The target is a bacterial PilZ domain-containing protein. Its site combines a patch of beta strands, a neighbouring helix with exposed hydrophobic side chains, and the N-terminal stretch of the chain.

The target sequence: MPQGYESERREFVRVKTSLSIRYKFLNQSGDDFDEKIYEGVTQNLSGGGLLLTGKIPDLGWIPDLLMQKIVIGVNIMLPDSPEPIKALTRVAWAEAFEEGSGKFAFGLMFREITKEAQDKIFRFIIKSKMPS

The starting binder, a 122-residue nanobody: QVQLQESGGGLVQAGGSLRLSCAVSGSVSGLDQMDWYRQAPGKQRELVASLIRIGIAAYADSVKGRFTITRDNAKNTVYLQMNSLKPEDTAVYYCHAAFDNPADKYTLDEYWGQGTQVTVSS

Co-folded model of the target and the binder:
Amino acid sequence: MPQGYESERREFVRVKTSLSIRYKFLNQSGDDFDEKIYEGVTQNLSGGGLLLTGKIPDLGWIPDLLMQKIVIGVNIMLPDSPEPIKALTRVAWAEAFEEGSGKFAFGLMFREITKEAQDKIFRFIIKSKMPS
Amino acid sequence: QVQLQESGGGLVQAGGSLRLSCAVSGSVSGLDQMDWYRQAPGKQRELVASLIRIGIAAYADSVKGRFTITRDNAKNTVYLQMNSLKPEDTAVYYCHAAFDNPADKYTLDEYWGQGTQVTVSS
């Protein structure tokens, strides 16, 4: 039984999960930096962001991601929601996930997310912390 | 939890150099990216330099070619070498960590040092 789980602080509790993420690389104006839609996963989701594991086709993009000249739009597939959660994120950090694979782990912080979408994430986190 | 402590700030003449240090302590497992930010009076805080574990560095256009971010993993310390300093570089400089530990909590949160003042006089 989760003991009085209550989230009211700026610090966000993360939950371990395995969710499908679709994502795009965008410029700061929200136009496509790259036209391709990529598929990845998250193992960790919070009200403030997520860990994205996925491919990056060009390591030359990493400096621009770190300087937020390139941002990432994400669709998060929650199991209890018929529609994906859409958010614009900034890369807070990046790490090579497996050497030579082109896979990276990105710490993503939400920049633009609707209150409704954030509430759906909070409800998912609360359910995930509760014993069934 | 991660604790960050900056040092090396001070007063320097334009054209001079300073090296900032950021000592990292606490639960440092999974710290893969370190950054330097700065904030001048009346301005928004800006990202100055970032370094990820595999050695890729990024710099703001205003400091590219003059500043170098490096990391000493044995000392758990991040440095910002600042050369050819200009009065426009006057700011409080903050060490910043953002990371993910694949097994753990709160890795999407940011950690900040207290800041160190850099003042460049003409």
């Amino acid at each position: 039984m989760p003991q009085g789980y209550e989230s009211e602080r700026r610090e966000f509790v993360r939950v371990k999960t395995s969710l499908s993420i679709r994502y795009k690389f965008l410029n700061q104006s929200g136009d496509d930096f790259d036209e391709k839609i990529y598929e990845g996963v998250t193992q960790n989701l919070s009200g403030g962001g997520l860990l994205l594991t996925g491919k990056i086709p060009d390591l030359g993009w990493i400096p621009d991601l770190l300087m937020q000249k390139i941002v990432i739009g994400v669709n998060i597939m929650l199991p209890d929601s018929p529609e994906p959660i859409k958010a614009l994120t900034r890369v807070a950090w990046a790490e090579a996930f497996e050497e030579g694979s082109g896979k990276f782990a990105f710490g993503l912080m939400f920049r633009e997310i609707t209150k409704e979408a954030q509430d759906k994430i909070f409800r998912f986190i609360i359910k995930s912390k509760m014993p069934s | 939890q991660v604790q960050l402590q900056e040092s090396g700030g001070g007063l320097v003449q334009a054209g001079g150099s300073l090296r900032l240090s950021c000592a990292v302590s606490g639960s440092v497992s999974g710290l893969d990216q370190m950054d330097w930010y700065r904030q001048a009076p009346g301005k928004q805080r800006e990202l100055v330099a970032s370094l990820i574990r595999i050695g890729i560095a990024a710099y703001a256009d205003s400091v590219k070619g003059r500043f170098t971010i490096t990391r000493d993993n044995a000392k758990n310390t991040v440095y910002l070498q600042m050369n050819s300093l200009k009065p426009e570089d006057t700011a409080v400089y903050y060490c910043h960590a953002a990371f993910d530990n694949p097994a753990d909590k709160y890795t999407l949160d940011e950690y900040w040092g207290q800041g160190t003042q850099v003042t460049v006089s003409s």

All structures here are predicted, and every effect on binding is computed from them rather than measured. Numbering runs sequentially along each chain, with no antibody scheme.

At the start, the binder's CDR1 and CDR3 loops meet the target around its Trp93, while CDR2 covers the target's helix at Pro63, Leu66 and Met67. Each mutant is compared with the working design, meaning the best one so far.

Does phenylalanine in place of Leu108 weaken or strengthen the association with the target? It is predicted to weaken it greatly. This CDR3 leucine only grazes the target's Arg14, Gly107, Leu108 and Met109, and with phenylalanine the binder has no reliable placement. A larger, rigid ring may be hard to accommodate here.

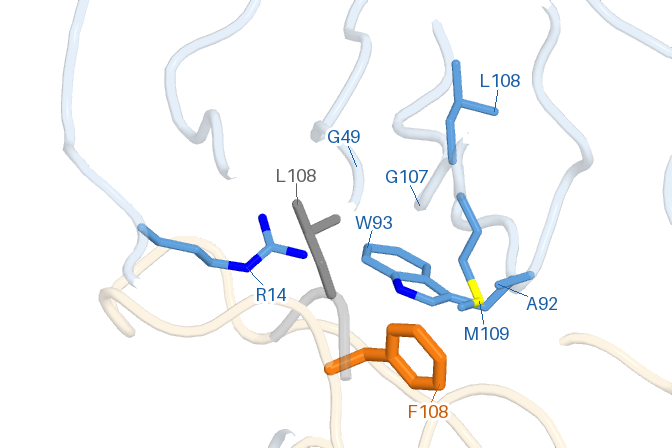
Phenylalanine in place of binder Leu108, with the old side chain gray, the new one orange and target residues, including Arg14, Trp93 and Met109, blue. In every panel, a dashed line is a polar contact in that particular model; the text goes by what most predictions agree on, which may be fewer bonds.

Should isoleucine in place of Ala58 be avoided? Yes, predicted binding drops sharply. The small CDR2 alanine nestles against Pro63, Leu66 and Met67 on the target's helix, whereas the mutant yields no convincing complex. A methyl group probably fills the available space, leaving no room for a branched chain.

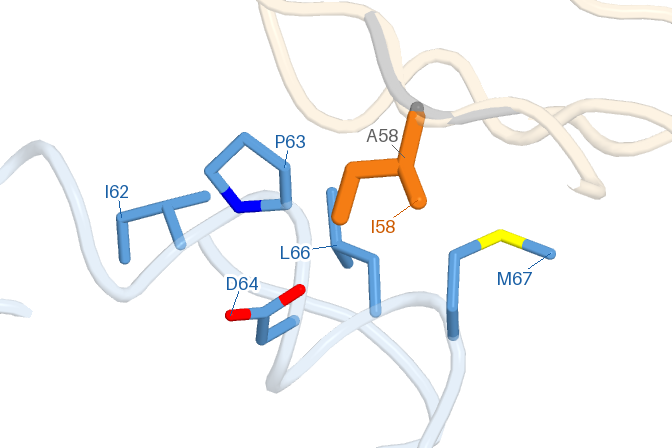
Isoleucine in place of Ala58, overlaid on the earlier design's pose, with target Pro63, Leu66 and Met67.

If we put tyrosine in place of Arg53, do we lose affinity? Yes, computed affinity falls a long way. The CDR2 arginine lies against the target's Glu95 and forms a salt bridge with it. Tyrosine has no positive charge to offer, which may contribute to the loss, though the mutant's position is too uncertain to tell.

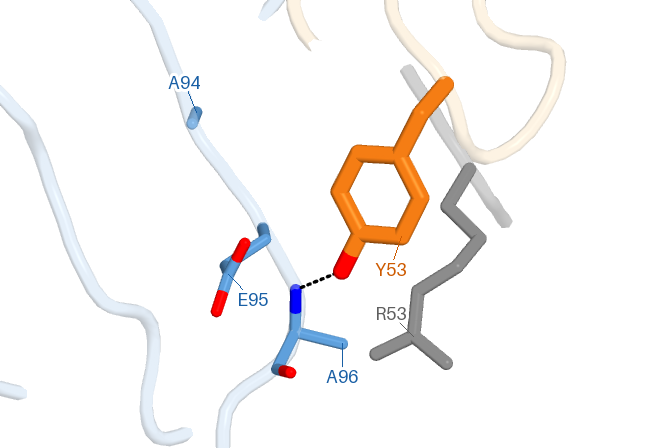
Tyrosine in place of Arg53, with target Ala94, Glu95 and Ala96.

With arginine in place of Phe99, does binding go down? Yes, in the prediction it does. This CDR3 residue hydrogen-bonds to the target's Trp93 through its backbone, and the mutant cannot be placed with confidence. Arginine could make the same backbone bond, so that contact does not explain the result. Perhaps the ring helps shape the loop.

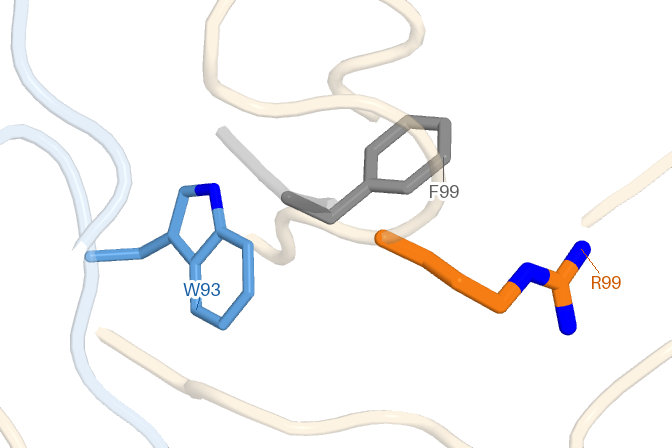
Arginine in place of Phe99, with target Trp93.

Would you keep or drop valine in place of Thr107? Either way, since modelled binding hardly shifts. The CDR3 threonine rests on the target's Arg14. Valine, with a methyl where the hydroxyl was, keeps that contact and adds the target's Ser46 and Leu50, while binder Arg53 stops packing against target Glu95. The changes may offset each other, and the working design retains threonine.

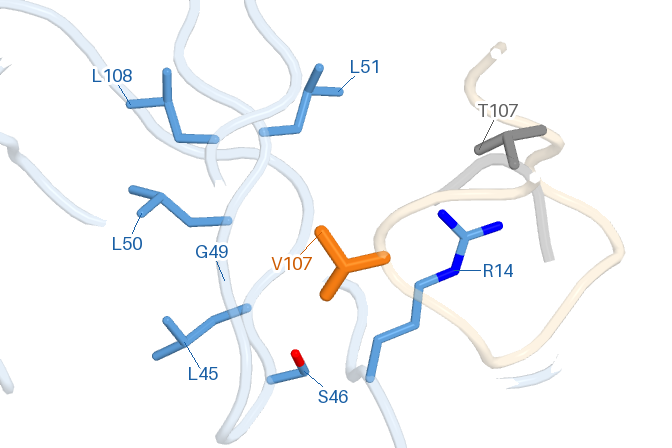
Valine in place of Thr107, with the old binder overlaid on the new pose beside target Arg14, Ser46 and Leu50.

Is tyrosine in place of Asp35 better, worse or the same for binding? Far worse, by prediction. The CDR1 aspartate has no consistent contact with the target, yet the mutant lacks a well-defined binding mode. No lost contact accounts for this, although a bulky ring might crowd the binder's own neighbouring side chains.

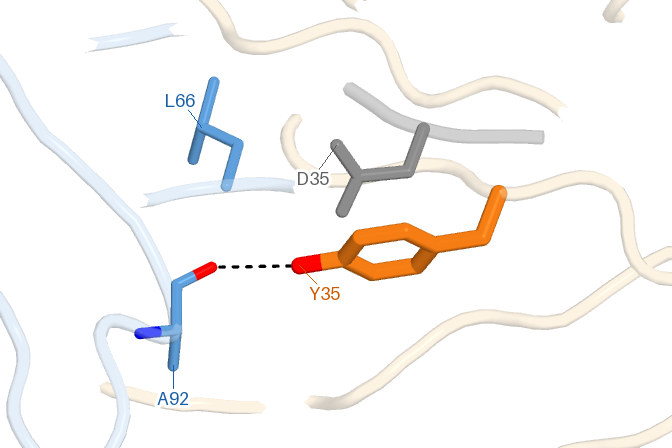
Tyrosine in place of Asp35, with target Leu66 and Ala92.

Does asparagine in place of Gln33 weaken or strengthen the association? It does neither in the model, so glutamine stays. The CDR1 glutamine leans on the target's Trp93 and hydrogen-bonds to the backbone of its Ala92 and Ala94. Asparagine, one carbon shorter, keeps all but the Ala92 bond. The binder also shifts: its Glu110 gains contact with target Met109, and its Arg53 loses both packing and salt bridge to target Glu95. That bridge therefore seems dispensable in at least one arrangement.

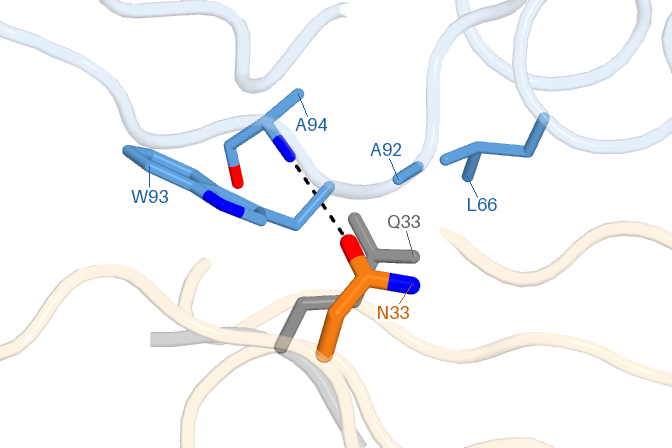
Asparagine in place of Gln33, with target Ala92, Trp93 and Ala94.

Should arginine in place of Tyr59 be avoided? Yes, binding is expected to drop steeply. The CDR2 tyrosine only brushes the target's Met67, but with arginine no trustworthy complex emerges. So light a contact hardly explains the loss. The ring may support the local structure, or a charge may be unwelcome beside this hydrophobic patch.

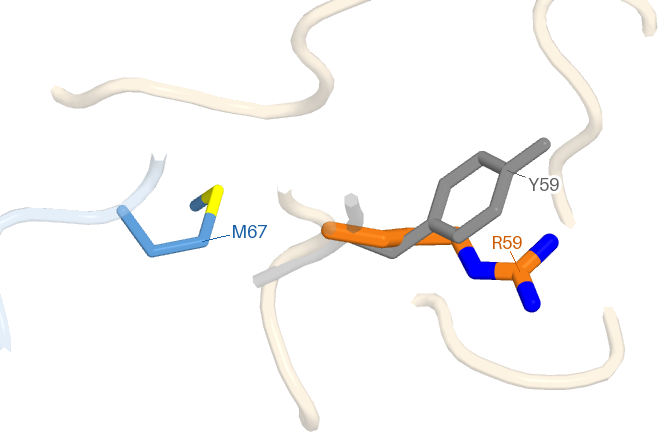
Arginine in place of Tyr59, overlaid on the earlier design's pose, with target Met67.

If we put tyrosine in place of Asp109, do we lose affinity? Yes, predicted affinity falls. The CDR3 aspartate makes no lasting contact with the target, and the mutant's docking is uncertain. The edit trades a small acid for a large aromatic group, but the contacts do not show why that hurts.

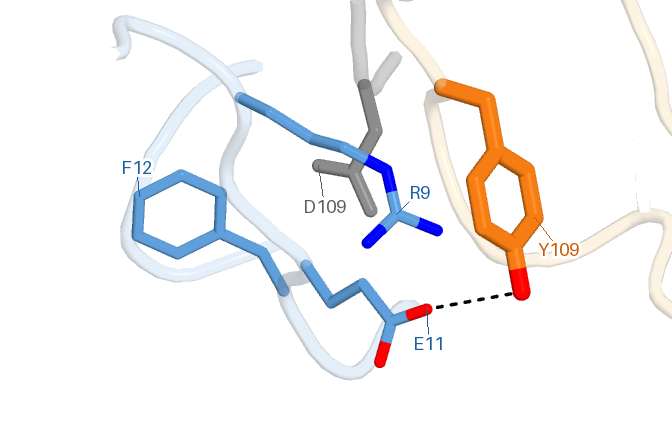
Tyrosine in place of Asp109, with target Arg9, Glu11 and Phe12.

With methionine in place of Ile52, does binding go down? Yes, computed binding declines. The CDR2 isoleucine touches both Leu66 on the target's helix and Ala94 on its strand, while the mutant finds no dependable position. Both side chains are hydrophobic, so shape probably matters, with a compact branch fitting better than a longer, flexible chain.

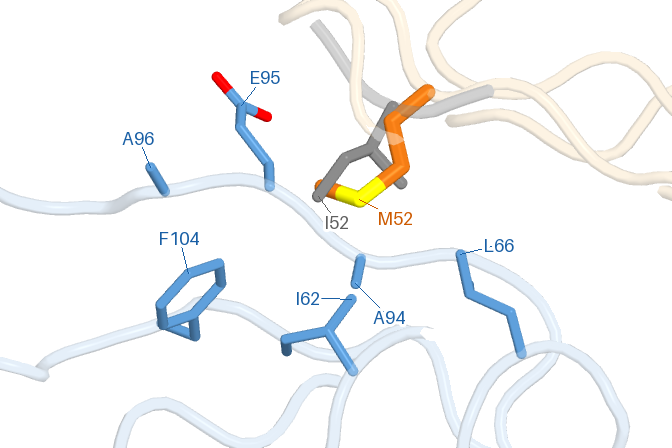
Methionine in place of Ile52, with target Leu66, Ala94 and Phe104.

Would you keep or drop isoleucine in place of Asp32? Keep it, because predicted binding improves greatly. The CDR1 aspartate holds a negative charge close to the target's Glu95, which is also negative. Isoleucine instead packs against both Glu95 and the target's Trp93. The binder shifts, and its Arg53 loses its packing against Glu95. Relief of repulsion and new nonpolar contact probably both help, though this mutant cannot separate them. It becomes the working design.

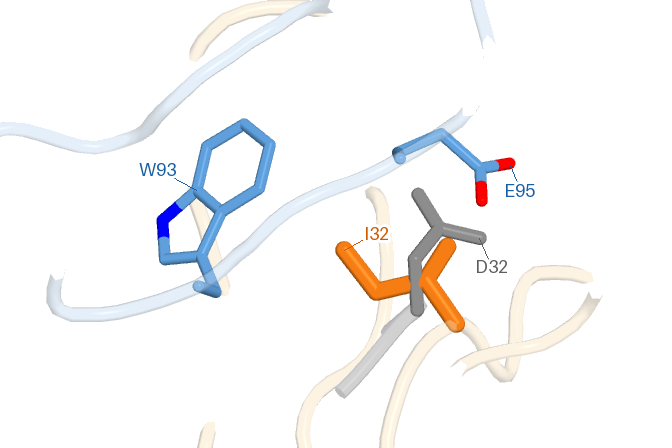
Isoleucine in place of Asp32, with target Trp93 and Glu95.

Is valine in place of Leu108 better, worse or the same for binding? Better in the model, and the edit is carried forward. In the working design, this CDR3 leucine now rests against the target's Trp93, and valine does too. Elsewhere, the binder's framework Arg45 gains contact with target Tyr5, although binder Asp100 comes near the like charge of target Glu95. A smaller side chain may let the binder settle more closely, which would also fit phenylalanine's poor showing in the starting design.

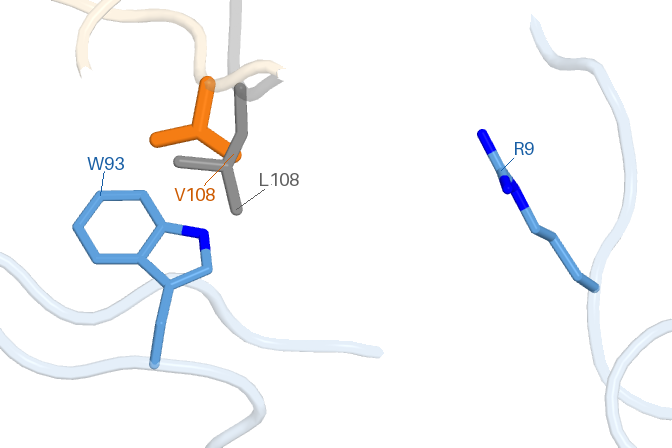
Valine in place of binder Leu108, with target Arg9 and Trp93.

Does valine in place of Ala98 weaken or strengthen the association? It is predicted to strengthen it, and valine joins the working design. This CDR3 alanine touches the target's Trp93 in the starting complex but by now has no steady contact. Valine reaches the ring again, and binder Arg45 gains a salt bridge to target Glu8. The two extra methyl groups plausibly fill a small gap beside the tryptophan.

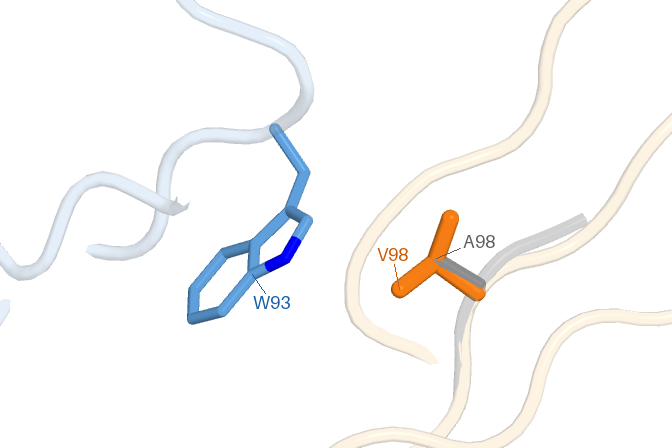
Valine in place of Ala98, with target Trp93.

Should phenylalanine in place of Tyr59 be avoided? Not necessarily, as the computed effect is neutral. Either ring makes only glancing contact with the target's Met67. Set beside the arginine mutant, this suggests that the ring matters at this CDR2 position and the hydroxyl adds little. The working design keeps tyrosine.

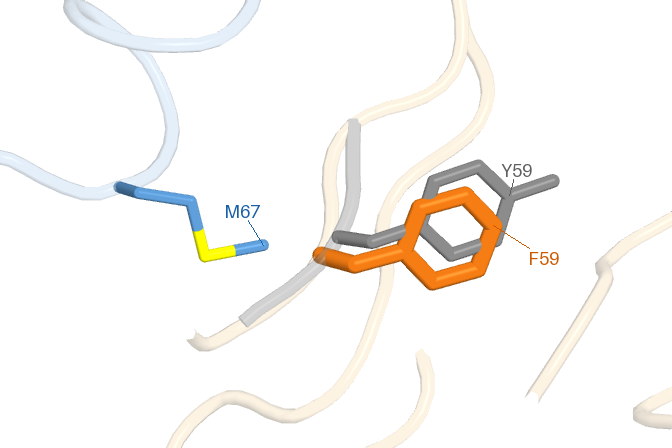
Phenylalanine in place of Tyr59, with target Met67.

If we put phenylalanine in place of Tyr106, do we lose affinity? No, predicted affinity holds about level. Both CDR3 residues lie against the target's Gln43 and Leu51 and make a backbone hydrogen bond to its Asn44. None of this appears to need the hydroxyl, and the edit is not carried forward.

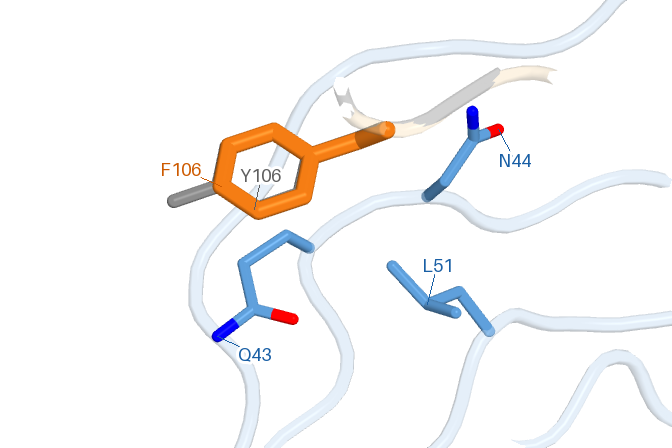
Phenylalanine in place of Tyr106, with target Gln43, Asn44 and Leu51.

With leucine in place of Ala57, does binding go down? Yes, modelled binding weakens. Like alanine, leucine at this CDR2 position only skims the target's Pro63, and binder Ile52 loses its contact with target Leu66. The added bulk seems to disturb nearby packing while contributing none of its own.

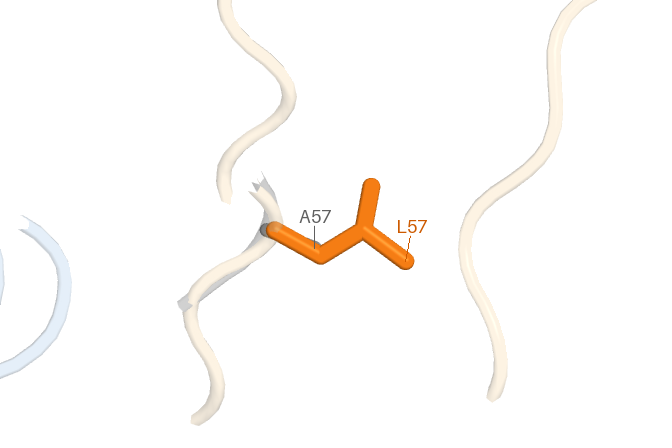
Leucine in place of Ala57, with no target residue close enough to be drawn.

Would you keep or drop isoleucine in place of Tyr106? Either way, as expected binding is about the same. Isoleucine keeps the contact with target Gln43 and the backbone bond to target Asn44, and trades the target's Leu51 for packing against its Lys16 and Asn44. An aromatic ring thus looks optional here, perhaps because the backbone does much of the work. Tyrosine stays.

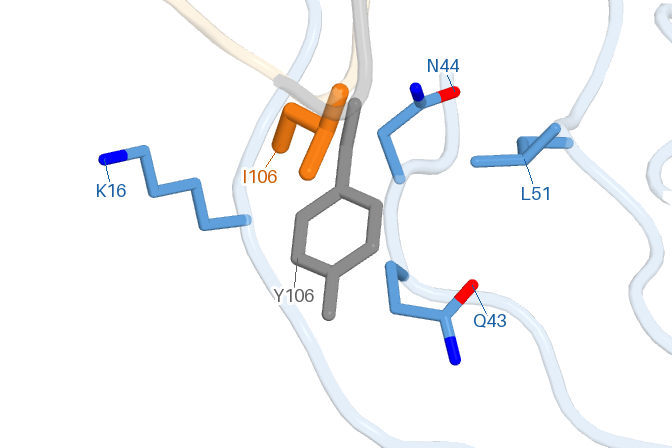
Isoleucine in place of Tyr106, with target Lys16, Gln43, Asn44 and Leu51.

The best design overall has isoleucine in place of Asp32, valine in place of Leu108 and valine in place of Ala98. It is predicted to bind far better than the start, with a confidently modelled interface.

Its sequence: QVQLQESGGGLVQAGGSLRLSCAVSGSVSGLIQMDWYRQAPGKQRELVASLIRIGIAAYADSVKGRFTITRDNAKNTVYLQMNSLKPEDTAVYYCHAVFDNPADKYTVDEYWGQGTQVTVSS

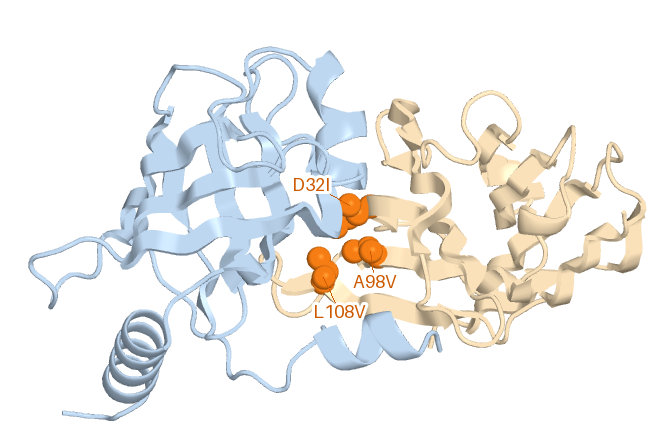
The whole final complex, with the target pale blue, the binder pale orange and the side chains that differ from the start as orange spheres.

For this target, the predictions favor compact hydrophobic side chains around its Trp93. The binder's Ile32, Val98 and Val108 supply them, while its Gln33 hydrogen-bonds to the adjoining target backbone. Against the target's helix, they favor a close CDR2 fit, with a branched Ile52, small alanines at 57 and 58, and an aromatic ring at 59. Binder position 106 is more forgiving, accepting tyrosine, phenylalanine or isoleucine with its backbone bond intact.

Around that centre, the final model pairs opposite charges: binder Arg53, Arg45, Asp61 and Glu110 meet target Glu95, Glu8, Lys69 and Arg9, respectively. Of those binder residues only Arg53 is tested, and arginine fares far better than tyrosine.

The predictions argue against an acid at binder position 32, arginine at 59 or 99, methionine at 52, and extra bulk at 57, 58 or 108. They also disfavor tyrosine at 35 and 109, so even a position with no steady target contact may not be free to change.